The target was a DUF3168 domain-containing protein from Sphingobium.

Target sequence: MATNLDLTHAMRGKIMAALKADTALAAIVGSRIYPQAVPATPVYPFIKLGAAITTPLFIDGNDGTQYSAAVHCFTKKGDDPEVEAMTINSEIVRILNTMEVAAIGVSLTMDVTPRQAQVMQDGDADAFHGFVTFDANAS

Starting binder sequence: SRERELRVLLFELRDLISDYYFFRRFGFSRMAERVYEHVRDYYDYLERYFGDEEDPELRRELRRLLREAREVIEDYERRYRN

Predicted complex (target, then binder):
Amino acid sequence: MATNLDLTHAMRGKIMAALKADTALAAIVGSRIYPQAVPATPVYPFIKLGAAITTPLFIDGNDGTQYSAAVHCFTKKGDDPEVEAMTINSEIVRILNTMEVAAIGVSLTMDVTPRQAQVMQDGDADAFHGFVTFDANAS
Amino acid sequence: SRERELRVLLFELRDLISDYYFFRRFGFSRMAERVYEHVRDYYDYLERYFGDEEDPELRRELRRLLREAREVIEDYERRYRN
């Protein structure tokens, strides 16, 4: 039987695999999709998977766990980095909506639902930050 | 189980601490603040409910991550709450 930590690892692994496998997304970011650490001087554009938060926190038992996180993208310079971030967000939403996450390690399934997609200008003056929040429910 | 819950929380806290410094480093202060709030919640919960952990390996890891979480809390509060 899978533990809550096992489900978290499996969910993140499935999300990383789906992002890395998509050819439309790879055409934009290449292989620059990072699960945790981003290089100190990253090449733009790139994607980072954010930390998972278990919601609701501390449920008795290990079934029916909901996890929340975000997929982040960062764009800088070029013709139109704001539009580039919007485009990356759109591809991420498509990928998350079409993921097949059945059978995550055991007889459990996971349903991934994107919630919000936003782009903001933040950080360096000419950098854009896109993010797509999502929930993942195991049942 | 209590041990399983602790291992999940420590894994998530480690990632939250890393995310805080990433967002802070790049100047994404709104995201850094939201991550700080999660770090603070995890710190308070772990201190309250797991502070008496007896397994030596888990206790060492817990103490390390709580120290790092406190550094995040102090860094954020010094920077944005003064």

All structures and outcomes here were computed, with no affinity measurements behind them.

## Mutant 1

Phe22Leu + Phe23Tyr + Phe28Asn replaced three binder aromatics. Phe22 had rested against target Val38, Phe46, Lys48 and Phe74, Phe23 against target His72, and loop residue Phe28 against target Phe74, Asp122 and Gly123. Predicted affinity decreased sharply. The binder could not be placed reliably, leaving the responsible replacement unknown.

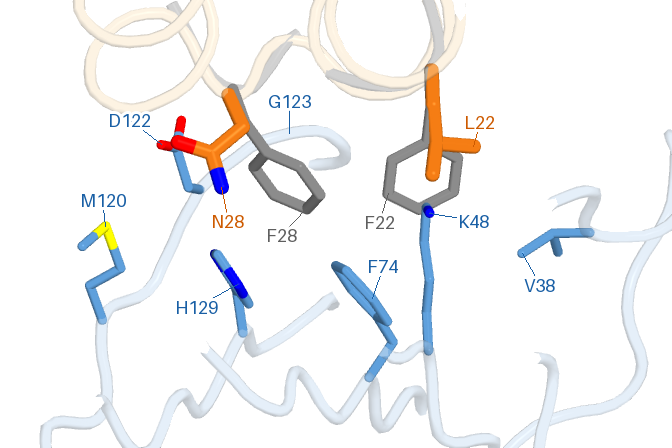
Phe22Leu and Phe28Asn overlaid on the earlier pose near target Val38, Phe74 and Asp122, with old side chains gray, new ones orange and target residues blue. Here and below, any dashes link polar atoms that lie close in one sampled model; only those that persist from model to model count as bonds in the text.

## Mutant 2

Glu5Asp + Leu9Lys + Phe22Tyr changed two first-helix residues without lasting target contacts, plus the ring beside target Phe46 and Phe74. The calculation disfavored it. Lys9 hydrogen-bonded to the target's Thr54 backbone, but Asp5 sat near target Asp60, and Tyr22 lost both phenylalanines. Charge repulsion or poorer aromatic packing could explain the loss.

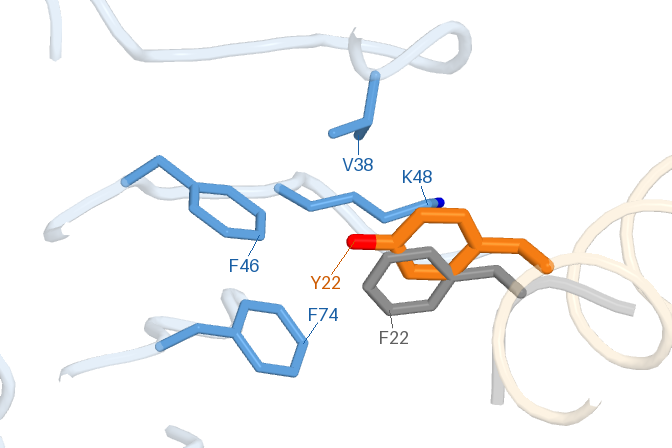
Phe22Tyr with target Val38, Phe46, Lys48 and Phe74.

## Mutant 3

Phe22Pro alone removed the ring lying among target Val38, Phe46, Lys48 and Phe74. The predicted loss was large, and no dependable binding geometry emerged. Proline probably both emptied this patch and disrupted the binder's first helix.

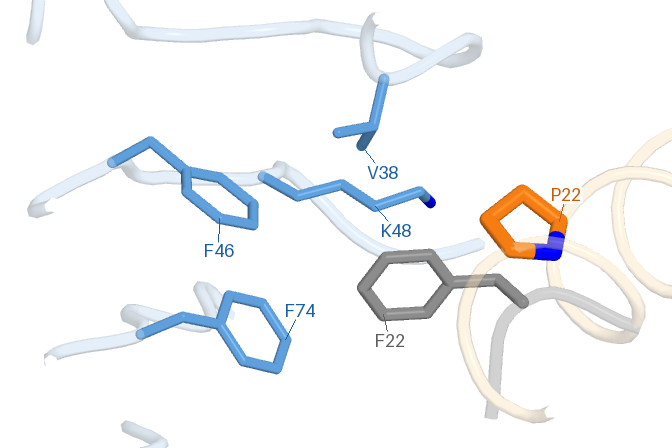
Phe22Pro beside target Val38, Phe46, Lys48 and Phe74.

## Mutant 4

Glu12Gln neutralized a first-helix side chain that hydrogen-bonded to target Thr54. Predicted affinity increased, making this the best design so far. Gln12 kept the bond and settled against target Ala52 and Ile53, while binder Tyr42 gained a hydrogen bond to the target's Thr54 backbone. An amide probably tolerates these nonpolar neighbors better than a carboxylate.

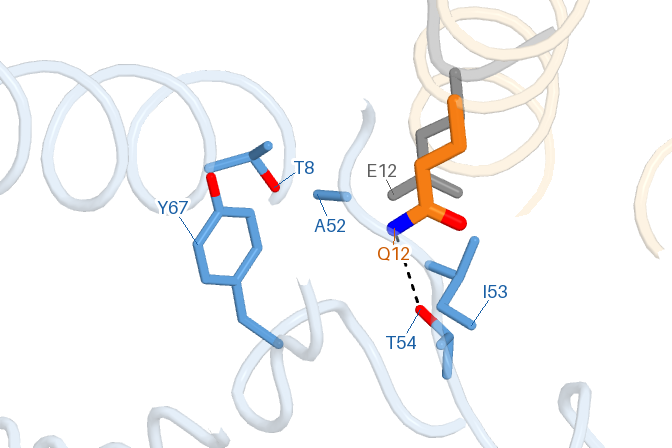
Glu12Gln with target Ala52, Ile53 and Thr54.

## Mutant 5

Asp15Arg + Phe28Tyr + Met31Arg was built on mutant 4. Asp15 had formed a salt bridge with target Arg12, Phe28 had touched target Phe74, Asp122 and Gly123, and Met31 had met target His129. The replacements were expected to hurt badly, and the binder's placement was uncertain. Arg15 may have repelled target Arg12, though its effect was not isolated.

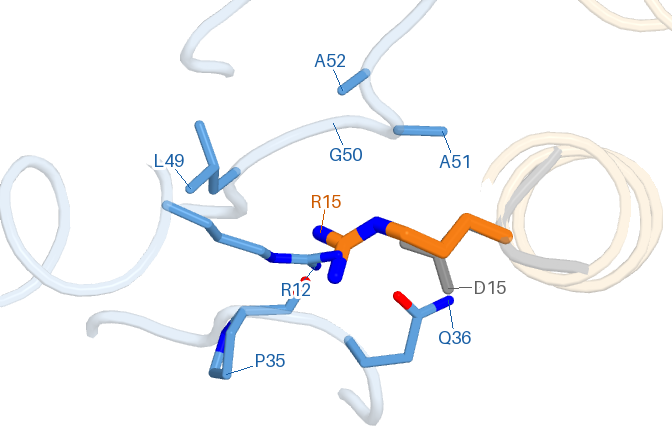
Asp15Arg overlaid on the earlier pose near target Arg12, Gln36 and Ala51.

## Mutant 6

Asp15Asn removed the charge paired with target Arg12, at a position also touching target Ala51. Predicted affinity was essentially unchanged, and mutant 4 was retained. Asn15 stayed against Ala51 and hydrogen-bonded to target Gln36, perhaps compensating for the salt bridge.

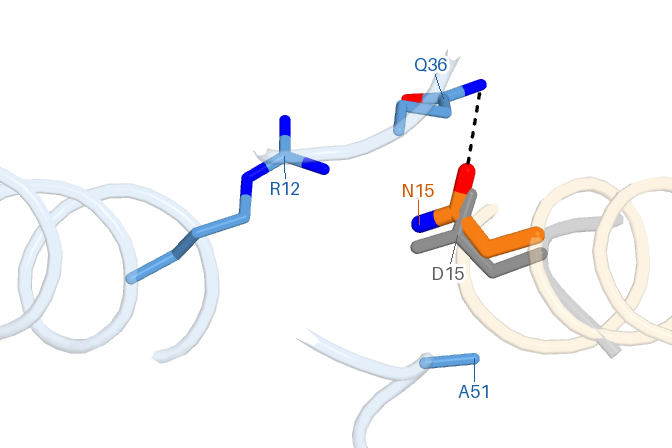
Asp15Asn with target Arg12, Gln36 and Ala51.

## Mutant 7

In Asp19Pro + Gly27Tyr + Phe28Tyr, the original Asp19 had paired with target Lys48 and hydrogen-bonded to the target's Ala51 backbone. Gly27 had grazed target Asp122 and Gly123, which Phe28 contacted along with target Phe74. The calculation strongly disfavored the mutant and found no trustworthy placement. A mid-helix proline lacking the acid is a likely cause, although the bulkier loop may have contributed.

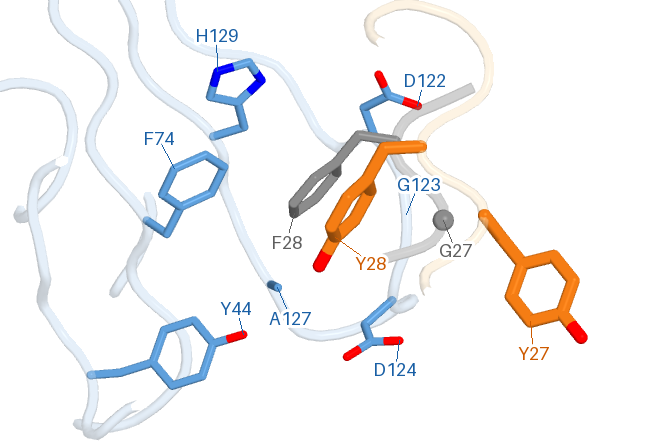
Gly27Tyr and Phe28Tyr overlaid on the earlier pose near target Phe74, Asp122 and Gly123.

## Mutant 8

Leu16Arg + Ser18Asp + Phe22Trp altered the first helix, where Leu16 lay against target Ala51 and Ile53, Ser18 had no consistent partner, and Phe22 occupied the patch around target Phe46. The modelled interface deteriorated greatly. Trp22 kept the ring's contacts and Asp18 brushed target Gln36, but the binder shifted, Arg16 lost Ile53, and Gln12 lost its partners. A charge may fit poorly on the nonpolar surface under position 16.

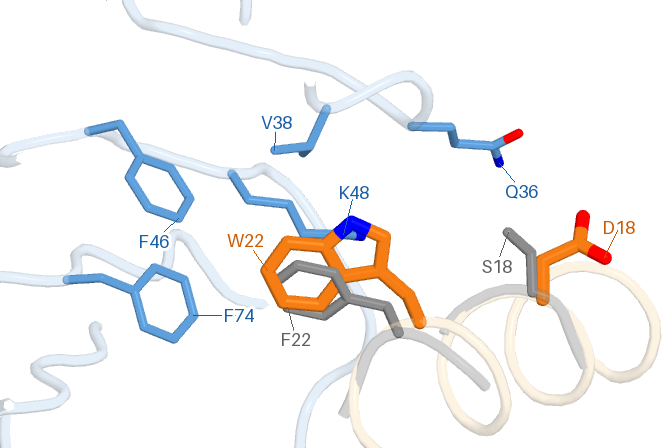
Phe22Trp and Ser18Asp with target Gln36, Phe46 and Phe74.

## Mutant 9

Asp15Asn + Arg30Met + Tyr42Met changed the partner of target Arg12 and two second-helix residues. Arg30 had skimmed target Asp122, while Tyr42 had met target Leu57 and hydrogen-bonded to the target's Thr54 backbone. A large predicted loss followed. Met30 reached target Met120, but Met42 only grazed target Pro56, and binder Gln12 and Leu16 left target Ile53. Since Asp15Asn alone had been neutral, losing Tyr42 is a plausible cause.

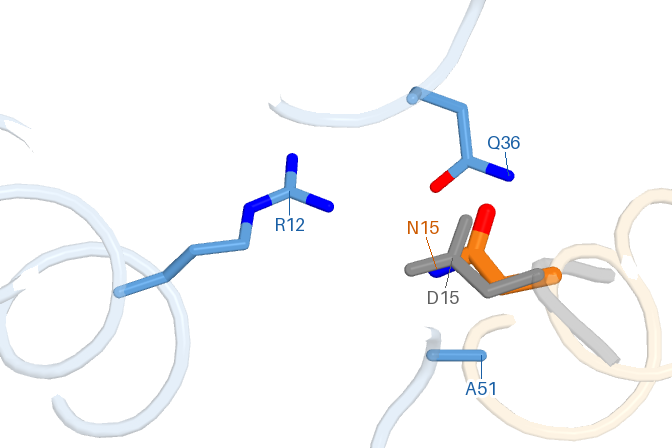
Asp15Asn with target Arg12, Gln36 and Ala51.

## Mutant 10

Phe22Met + Arg25Ser + Phe28Leu replaced two rings flanking target Phe74 and an arginine lightly touching target Val38, Pro39 and Ala40. Predicted affinity fell steeply. Met22 retained only target Lys48, Leu28 moved to target His129, and Ser25 had no stable partner. The aliphatic side chains apparently could not cover the same surface.

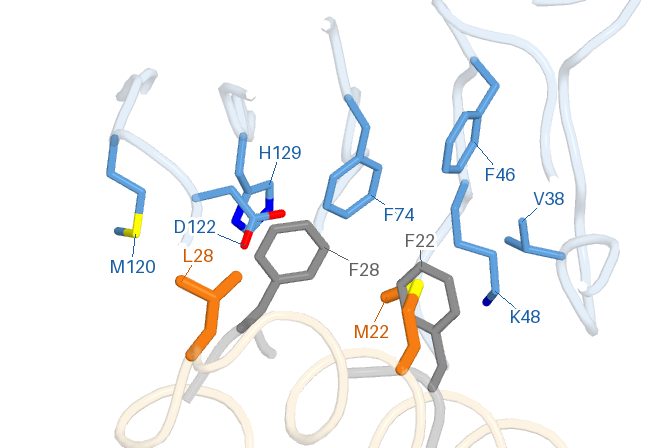
Phe22Met and Phe28Leu with target Lys48, Phe74 and His129.

## Mutant 11

Phe22Trp + Phe28Trp + Arg30Lys enlarged both rings beside target Phe74 and replaced the arginine near target Asp122. This was expected to hurt. Trp22 preserved its contacts, Trp28 traded target Gly123 for Ala127 and His129, and Lys30 reached target Met120. These contacts do not explain the loss.

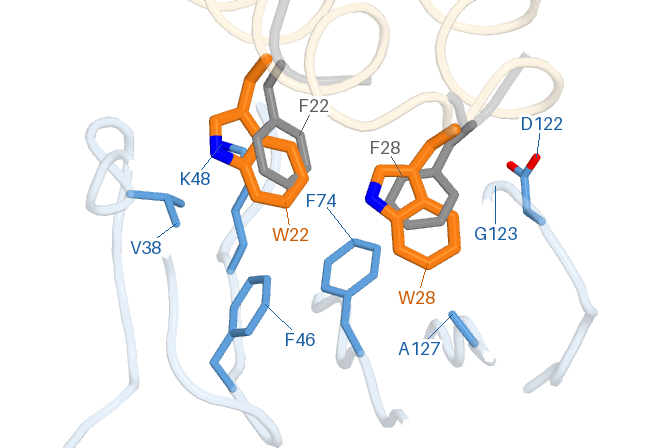
Phe22Trp and Phe28Trp with target Phe46, Phe74, Asp122 and Ala127.

## Mutant 12

Phe23Met + Arg30Trp + His38Glu changed residues touching target His72, Asp122 (faintly) and Ile53, respectively. The modelled interface deteriorated. Met23 moved to target Phe74 and His129, Trp30 met target Met120, and Glu38 stayed on Ile53. Binder Gln12 lost target Ala52, Ile53 and Thr54, which may have outweighed the additions.

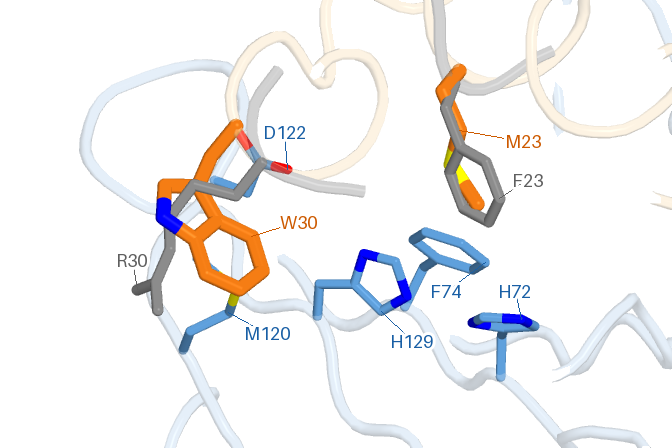
Phe23Met and Arg30Trp with target His72, Phe74, Met120 and His129.

## Mutant 13

Arg30His + Met31Asn + Asp41Phe altered the second helix. Met31 had leaned on target His129, while Arg30 and Asp41 had only brushed target Asp122 and Leu57. Predicted affinity decreased. His30 remained peripheral, Asn31 hydrogen-bonded to His129, and Phe41 reached target Ile59. Methionine's nonpolar bulk may have been worth more than the new bond.

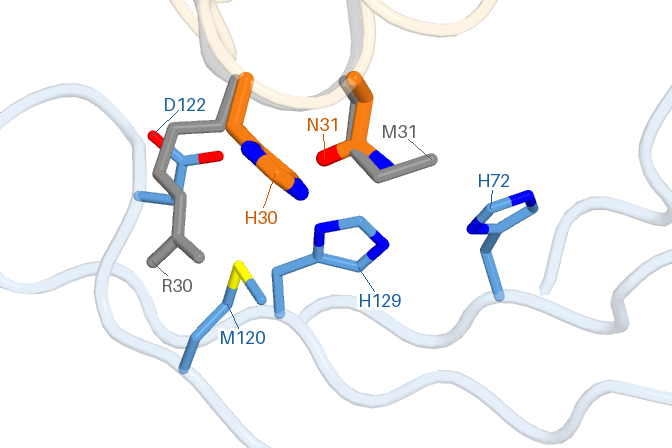
Met31Asn and Arg30His with target Met120, Asp122 and His129.

## Mutant 14

Val8Leu + Phe11Tyr + Phe26Met was also made from mutant 4. Val8 had touched target Asn4, Phe11 target Leu5 and Thr8, and Phe26 target Pro42. The calculation favored it, and it became the best design so far. Leu8 reached target Thr8 and Asn62, and Tyr11 lay against target Leu5 and His9. Met26 made only light contact, and binder Asp15 lost its salt bridge. A better fit along the target's N-terminal helix may explain the gain, though no replacement was tested alone.

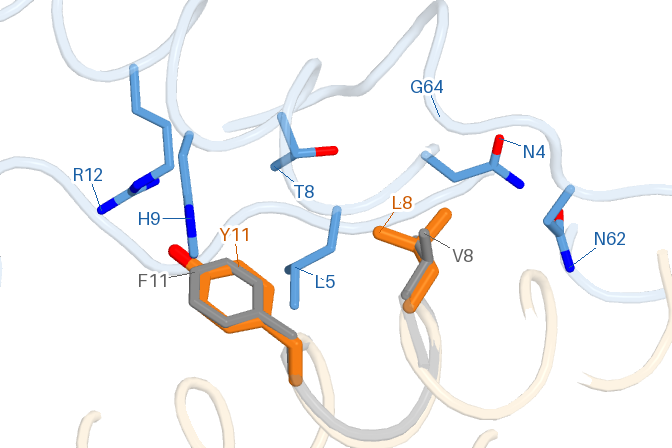
Val8Leu and Phe11Tyr with target Leu5, Thr8, His9 and Asn62.

## Mutant 15

Arg4Asp + Asp15Asn + Ser18Gly was added to mutant 14. Arg4 had grazed the target's N-terminus, Asp15 had hydrogen-bonded to target Gln36 and touched target Ala51, and Ser18 had skimmed Gln36. A predicted gain made this the best design so far. Asp4 rested on target Thr3 and Asn4, Asn15 on Gln36 and Ala51, and Gly18 remained marginal. Binder Tyr11 gained a hydrogen bond to target Arg12, and Met31 reached target His72 and Met120. The benefit may have come from these scattered adjustments together.

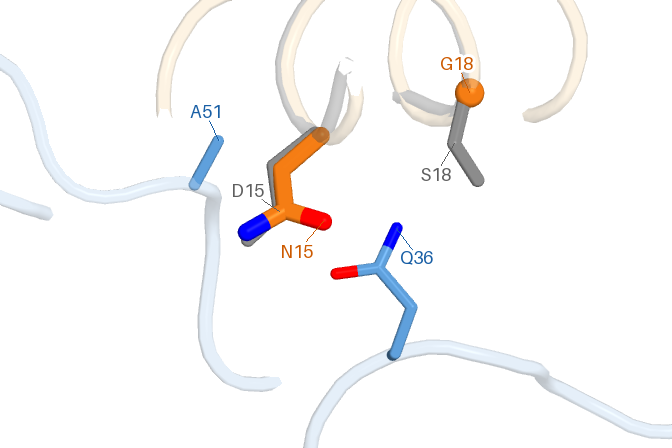
Asp15Asn and Ser18Gly with target Gln36 and Ala51.

## Mutant 16

Phe28Gln, made on mutant 15, replaced the loop ring against target Phe74, Asp122 and Gly123. Predicted affinity held about level, and the replacement was not kept. Gln28 still touched Phe74 and hydrogen-bonded to target His129 and the Asp122 backbone. These bonds may have offset the packing lost by binder Phe23 and Met31.

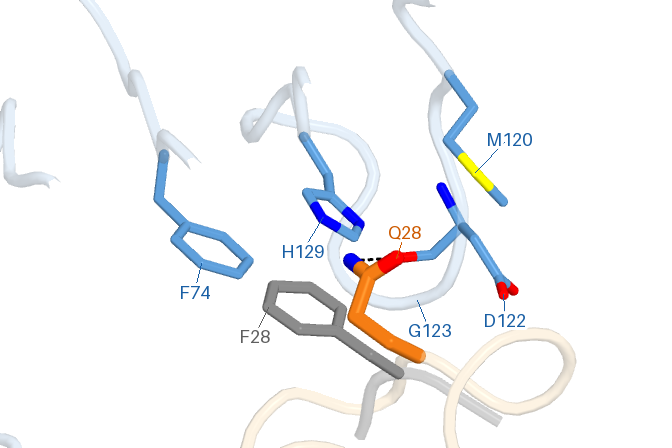
Phe28Gln with target Phe74, Asp122 and His129.

## Mutant 17

Leu8Pro replaced the side chain spanning target Asn4, Thr8 and Asn62. The calculation disfavored it. Pro8 touched only target Asn4 and Leu5, and binder Glu5 also lost Asn62. Shorter reach and helix strain are both plausible reasons.

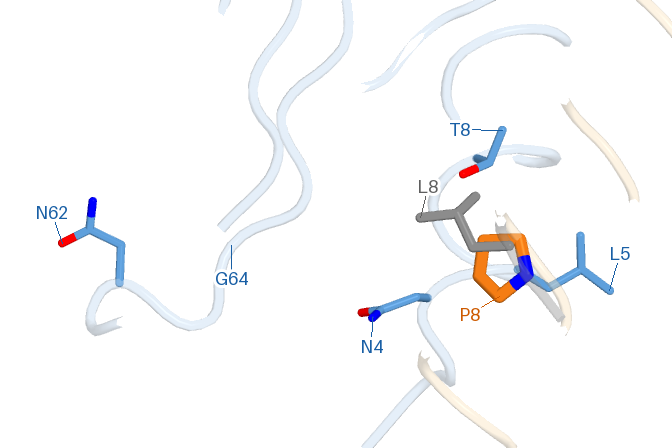
Leu8Pro with target Asn4, Leu5, Thr8 and Asn62.

## Mutant 18

Asp19Val removed the acid bonded to target Lys48 and the target's Ala51 backbone. Predicted affinity dropped sharply. Val19 could make neither bond and scarcely reached the target, while binder Asp4, Glu5 and Leu8 also lost contacts. This single replacement suggests that Asp19 anchors the first helix.

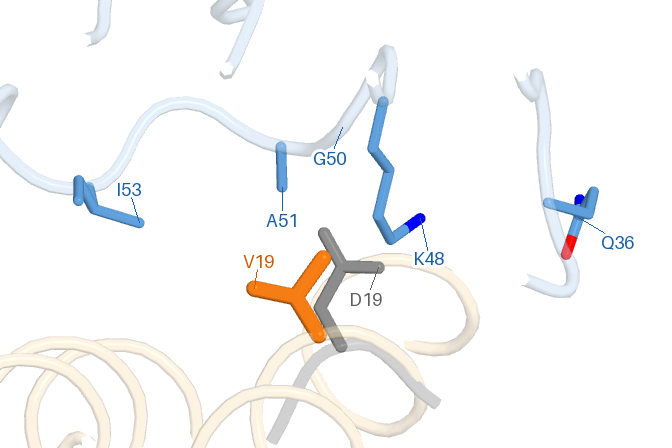
Asp19Val with target Lys48, Gly50 and Ala51.

## Mutant 19

Leu16Val + Met26Val + Tyr45Ile shortened three side chains. Leu16 had covered target Ala51 and Ile53, and Met26 had brushed target Pro42, Tyr44 and Phe46. Tyr45 had lain against target Leu57 and Phe58, hydrogen-bonding to the latter's backbone. The predicted loss was large. Val16 kept only faint contact, Val26 had nothing lasting, and Ile45 met only target Pro56. These branched residues probably lacked reach, and they also suit helices less well.

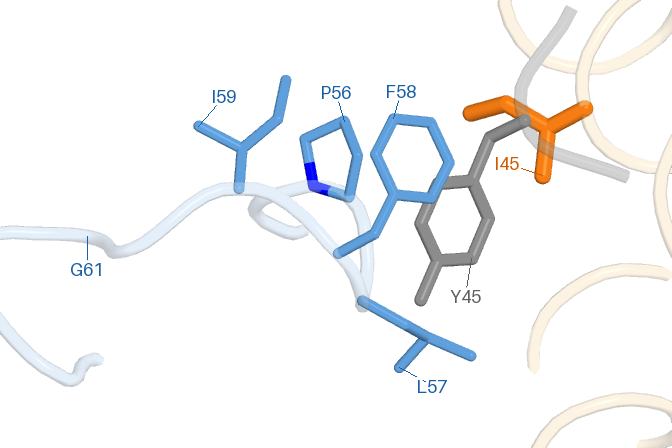
Tyr45Ile with target Pro56, Leu57 and Phe58.

## Final design

Mutant 15 was the best overall, carrying Arg4Asp + Val8Leu + Phe11Tyr + Glu12Gln + Asp15Asn + Ser18Gly + Phe26Met. The calculation favored it strongly over the start and modelled its interface with confidence.

Final sequence: SREDELRLLLYQLRNLIGDYYFFRRMGFSRMAERVYEHVRDYYDYLERYFGDEEDPELRRELRRLLREAREVIEDYERRYRN

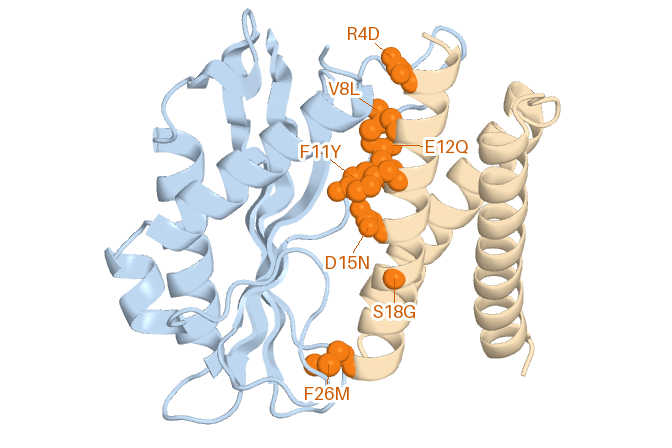
The final complex, with the target pale blue, the binder pale orange and side chains differing from the start as orange spheres.

## What the predictions favor

The predictions favor a first helix with an acid at binder position 19, facing target Lys48 and the Ala51 backbone, and a neutral amide at 12, beside target Ala52, Ile53 and Thr54. Phenylalanine at 22 suits the patch of target Val38, Phe46, Lys48 and Phe74; every mutant that changed it was disfavored, although only proline was tested alone.

Grouped replacements give weaker support for Leu8 and Tyr11 along the target's N-terminal helix, Leu16 over target Ala51 and Ile53, and Met31 near target His129. They also support Tyr42 and Tyr45, which combine packing with backbone hydrogen bonds along the target's Thr54 to Phe58 loop. Binder position 15 accepts aspartate or asparagine, and 28 accepts phenylalanine or glutamine.

The calculations argue against proline in the first helix and a nonpolar residue at 19. More tentatively, they discourage arginine at 15 or 16 and shorter side chains at 16, 42 or 45. Extra contacts did not reliably raise predicted affinity, particularly when Gln12 was displaced.